Designing a nanobody against a DsrE family protein

The target is a DsrE family protein from Oceanospirillaceae: MSSTSYNLIIINSAPVSDAEPIDMALALAAFDQPTTLLFSGPGIYWLINHQAARKAGGKSPSRLIAALPMYECDAIYYSSSDRDSLCLAAKQLSSLASAVSDDTIKTLIASSHHCLSF

The starting nanobody, numbered sequentially along its chain: QVQLVESGGGLVQAGGSLRLSCAVSGRTVDRYHVGWFRQAPGKEREFVAGIMAIIGITYVADSAKGRFTISRDNAKNSVYLQMDSLKPEDTALYYCAAGLRILDDGSMRIEDIDYWGQGTQVTVSS

Every structure and binding effect here is computed, and however believable, none has been measured.

Problem: How does the nanobody change I102D, in CDR3, compare with the parent, the best design so far?

Solution: The mutant is much less likely to bind, by the model, and has no reliable placement on the target. The parent's Ile102 hydrogen-bonds through its backbone to target Ser98. Aspartate keeps that backbone, so the trouble probably lies in replacing a nonpolar side chain with a charged one.

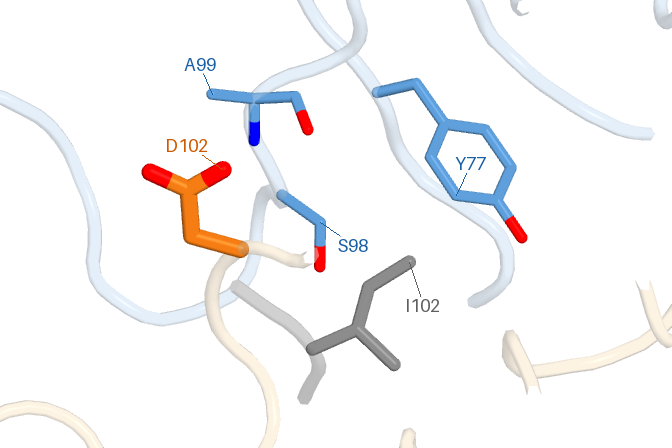
I102D near target Tyr77, Ser98 and Ala99, with the old side chain gray, the new one orange and the target blue. Here and below, any dashes link polar atoms that lie close in one sampled model; the description keeps to bonds found in a majority of the models.

Problem: What comes of I55L in CDR2 together with D104P in CDR3?

Solution: Binding becomes less likely, by the model, and the pose is uncertain. In the parent, Ile55 rests against target Tyr6 and Leu108, while Asp104 hydrogen-bonds to target Ser80 and the backbone of Ser101. Leucine branches differently and proline cannot form those side-chain bonds, so either could be responsible.

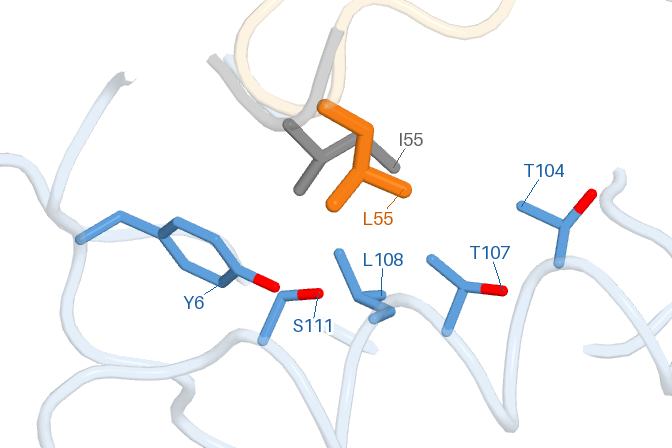
I55L near target Tyr6, Thr107 and Leu108.

Problem: What if I55L is paired with L103R in CDR3?

Solution: The model finds this mutant far less likely to bind and cannot settle on a pose. Besides altering the contact with target Tyr6 and Leu108, it puts a long, charged side chain where Leu103 only grazes target Ala99. With no test of either change alone, the blame stays shared.

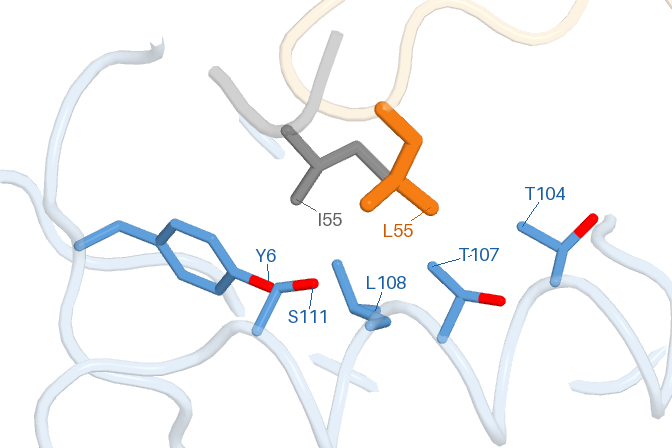
I55L beside target Tyr6, Leu108 and Ser111.

Problem: How do M52R and G56L, both in CDR2, affect the parent?

Solution: Predicted binding is much less likely, with no dependable pose. The parent's Met52 lies against target Tyr77 and Thr104, and Gly56 just brushes target Ser2. Arginine may bury a charge, while leucine may crowd the loop or deny it a shape that glycine allows.

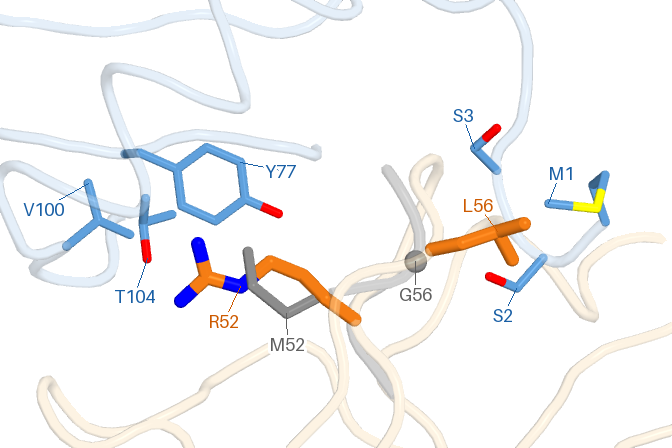
M52R and G56L laid onto the parent's pose, near target Ser2, Tyr77 and Thr104.

Problem: What does I57D in CDR2 do?

Solution: By the model, it makes binding far less likely, and the complex is no longer well defined. Ile57 leans on Thr107 in a target helix. Aspartate offers little nonpolar surface and is costly to strip of water, which plausibly explains the loss.

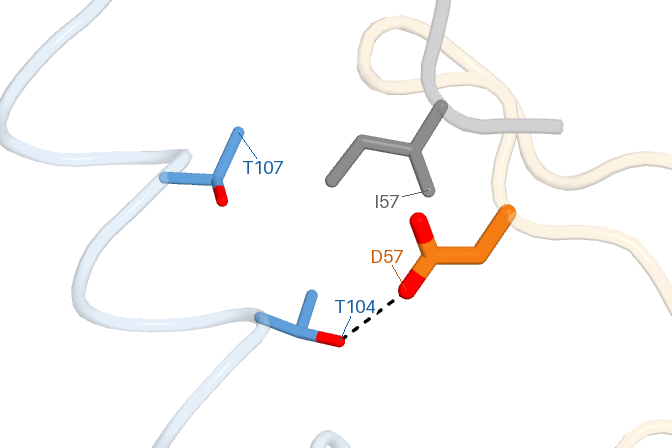
I57D near target Thr104 and Thr107.

Problem: How does I57E fare alongside D104G?

Solution: This mutant is much less likely to bind in the prediction, which yields no trustworthy pose. Glutamate again puts an acid where Ile57 meets target Thr107, and glycine removes the side chain that bonds to target Ser80 and Ser101. A dislike of acids at 57 fits, though the glycine may contribute.

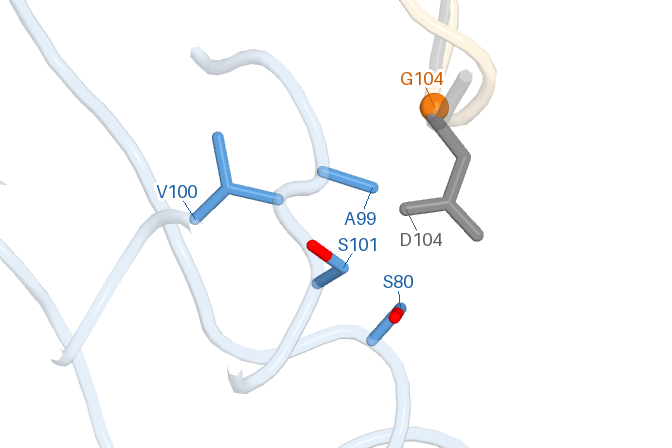
D104G laid onto the parent's pose, near target Ser80, Val100 and Ser101.

Problem: What follows from R27F and R31H in CDR1?

Solution: The modelled chance of binding drops sharply, and the nanobody's position becomes unclear. In the parent, Arg27 forms a salt bridge with target Asp74, and Arg31 with target Glu72. Phenylalanine is uncharged and histidine mostly so, suggesting that this acidic loop needs positive charge opposite it.

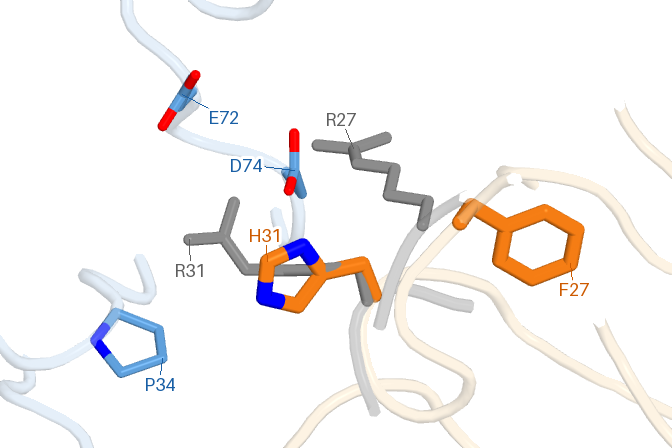
R27F and R31H near target Glu72 and Asp74.

Problem: What is the effect of I51K in CDR2 with L100T in CDR3?

Solution: The pair is far less likely to bind, by the model, and no firm pose emerges. Ile51 only skims target Ser2, as Leu100 does target Asp74 and Ser98, so contacts explain little. Position 51 usually faces a nanobody's core, where lysine could disturb the fold.

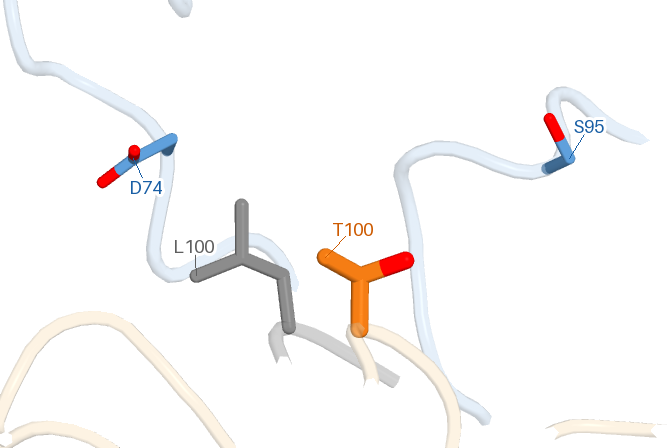
L100T near target Asp74 and Ser95.

Problem: How does the model judge D30K in CDR1 plus L103Y?

Solution: It rates binding much less likely and leaves the pose in doubt. The parent's Asp30 touches and hydrogen-bonds to target Thr4, whereas Leu103 hardly reaches target Ala99. The long, oppositely charged lysine may spoil the Thr4 contact, or tyrosine may reshape CDR3.

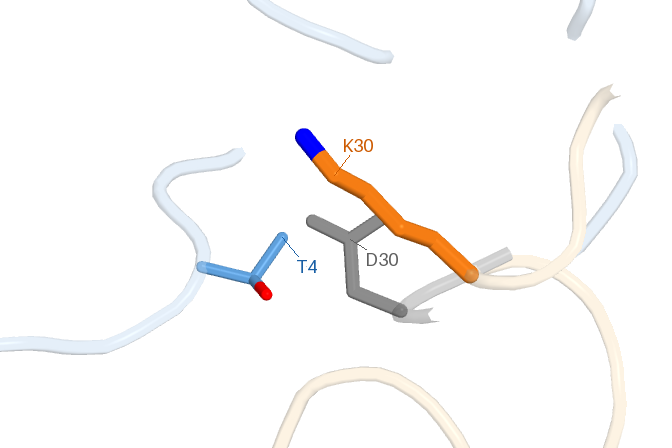
D30K beside target Thr4.

Problem: What happens when I57D is combined with I102W?

Solution: Binding is predicted to be far less likely, without a credible pose. The changes fall where Ile57 meets target Thr107 and Ile102 bonds to target Ser98. Since I57D alone causes a large loss, this says little about tryptophan.

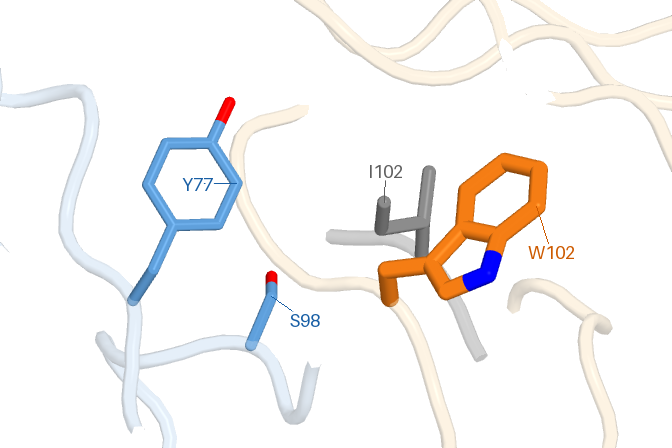
I102W near target Tyr77 and Ser98.

Problem: What do I102E and D104E do to the parent?

Solution: They leave it much less likely to bind, by the model, with its placement unresolved. Glu102 brings an acid beside target Ser98, as Asp102 did. Glu104 keeps the parent's charge but may be too long for the hydrogen bonds to target Ser80 and Ser101.

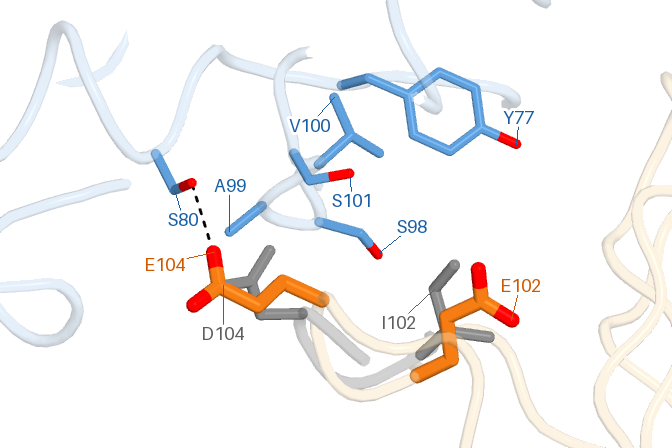
I102E and D104E near target Tyr77, Ser80, Ser98 and Ser101.

Problem: What do R101K and D104I, both in CDR3, do to the parent?

Solution: The mutant is far more likely to bind, by the model, and becomes the parent. Arg101 touched target Ser95 and hydrogen-bonded to its backbone, while Lys101 bonds to the backbones of both Ser95 and Ala97. Ile104 trades the aspartate's hydrogen bonds for close contact with target Val100 and Ser101, and the nanobody's Ile55 now reaches target Ser111.

Nonpolar cover for Val100 may be worth more than exposed hydrogen bonds, which compete with water. The proline, glycine and glutamate tried at 104 would supply less of it. Still, neither change is tested alone.

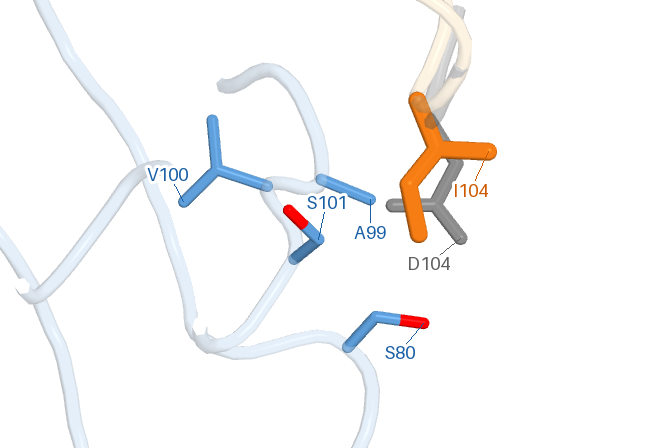
D104I near target Ser80, Val100 and Ser101.

Problem: What does I54T in CDR2 do?

Solution: The model makes this mutant more likely to bind, and it is carried forward. Ile54 lay against target Tyr6 and Pro34. Thr54 gives up Pro34 but keeps Tyr6, and it touches Thr4 and bonds to it through its backbone. Elsewhere, Lys101 settles against target Ser95 and Ile55 loses target Ser111. A closer fit at Thr4 may account for the gain.

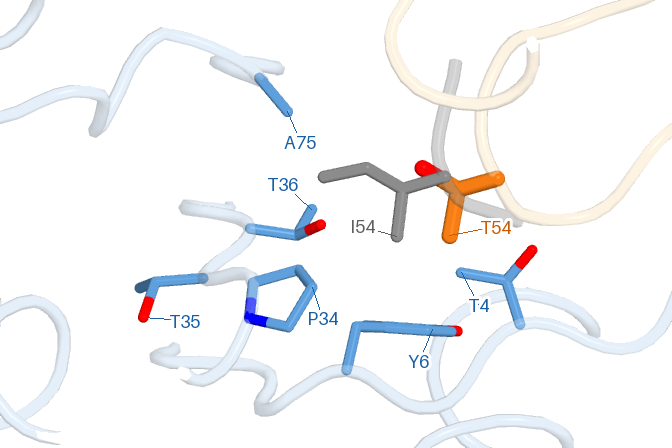
I54T near target Thr4, Tyr6 and Pro34.

Problem: How does I102Q compare with the parent?

Solution: It is much less likely to bind, according to the model. Gln102 keeps the backbone hydrogen bond to target Ser98, but Ile57 loses target Thr107 and Lys101 loses its bond to target Ala97. Glutamine is neutral, so charge cannot be the whole problem at 102. Isoleucine's compact, nonpolar shape probably helps seat the loop.

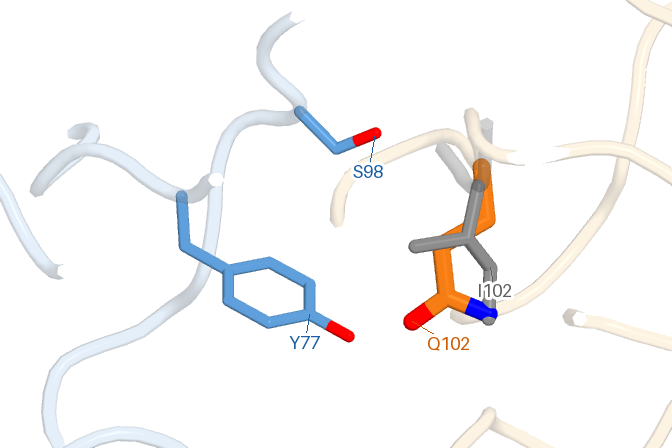
I102Q near target Tyr77 and Ser98.

Problem: What is the result of D30S?

Solution: By the model, binding is about as likely as before, and the parent is kept. Ser30 preserves the hydrogen bond to target Thr4 while losing the aspartate's snug contact with it. A short polar side chain appears sufficient, with no need for negative charge.

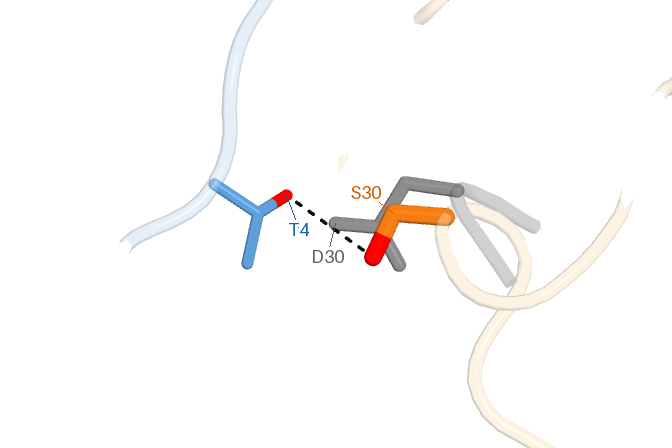
D30S beside target Thr4.

Problem: How does T54L fare together with D114L in CDR3?

Solution: Predicted binding becomes more likely, and this mutant takes over as parent. Leu54 keeps the threonine's contacts with target Thr4 and Tyr6, regains Pro34, and forms a hydrogen bond from backbone to backbone with Thr4. Ile55 gains a backbone bond to target Ser3 and contact with Ser111, and framework Arg72 bonds to the backbone of target Ser2, although Ile57 loses target Thr104.

Both threonine and leucine at 54 lie against Thr4, so fit may matter more than polarity. Position 114 makes no lasting target contact before or after, but an indirect contribution cannot be excluded.

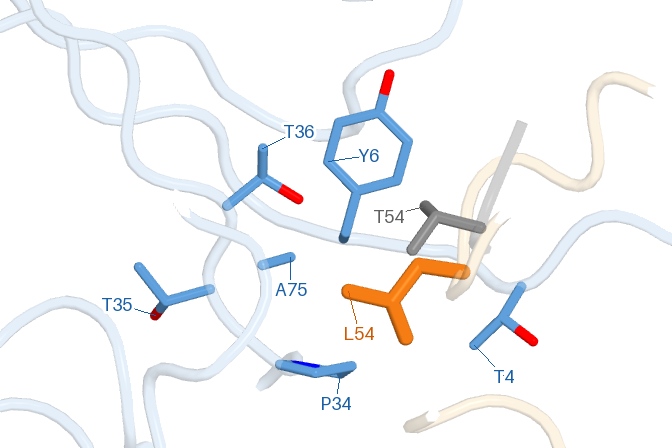
T54L near target Thr4, Tyr6 and Pro34.

Problem: What comes of H33L in CDR1 with K101R?

Solution: The mutant is far less likely to bind, by the model, and cannot be placed with any certainty. Leucine removes the His33 ring that rests on target Tyr77. Arginine replaces the lysine that touches and bonds to target Ser95. Arg101 made those contacts in the starting design, which casts suspicion on H33L, but the reversal may also undo part of the earlier gain.

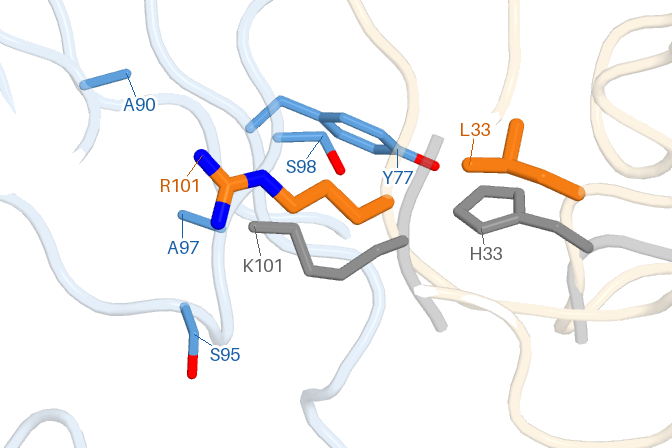
H33L and K101R near target Tyr77, Ser95 and Ala97.

The best design overall carries I54L, R101K, D104I and D114L. By the model, it is far more likely to bind than the start, and its interface is confidently predicted.

Its sequence is: QVQLVESGGGLVQAGGSLRLSCAVSGRTVDRYHVGWFRQAPGKEREFVAGIMALIGITYVADSAKGRFTISRDNAKNSVYLQMDSLKPEDTALYYCAAGLKILIDGSMRIEDILYWGQGTQVTVSS

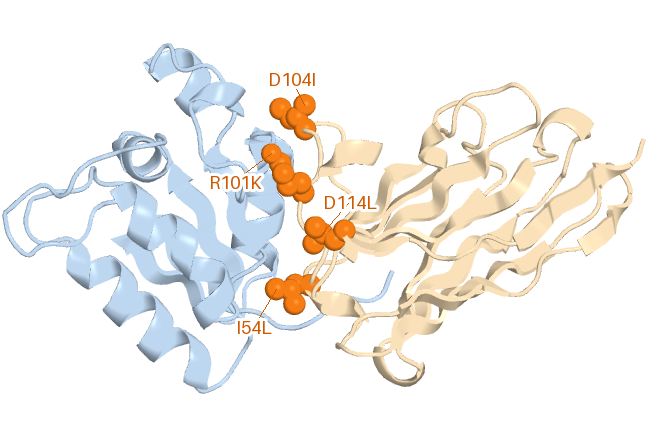
The final complex, with the target pale blue, the nanobody pale orange and side chains that differ from the start as orange spheres.

The predictions favor a binder that holds the target's N-terminal loop with hydrogen bonds and covers the nearby surface with nonpolar side chains. The nanobody's Leu54, Ile55 and Ile57 together cover target Tyr6, Pro34, Thr107, Leu108 and Ser111. The CDR2 backbone, framework Arg72 and Asn74, and a short polar residue at 30 bond to target Ser2 through Thr4. His33, Met52 and Ile102 gather around target Tyr77, and Ile102 also bonds through its backbone to Ser98.

The favored design also sets Lys101 against target Ser95 and Ile104 against target Val100, changes supported only as a pair. Opposite the acidic target loop it keeps Arg27, in a salt bridge with Asp74, and Arg31, now bonded to the backbone of Glu72.

The clearest things to avoid, by these predictions, are aspartate at 57 and aspartate or glutamine at 102. Removing the arginines at 27 and 31 together is also disfavored, while replacing His33, Ile51, Met52 or Ile55 looks risky on the weaker evidence of paired changes.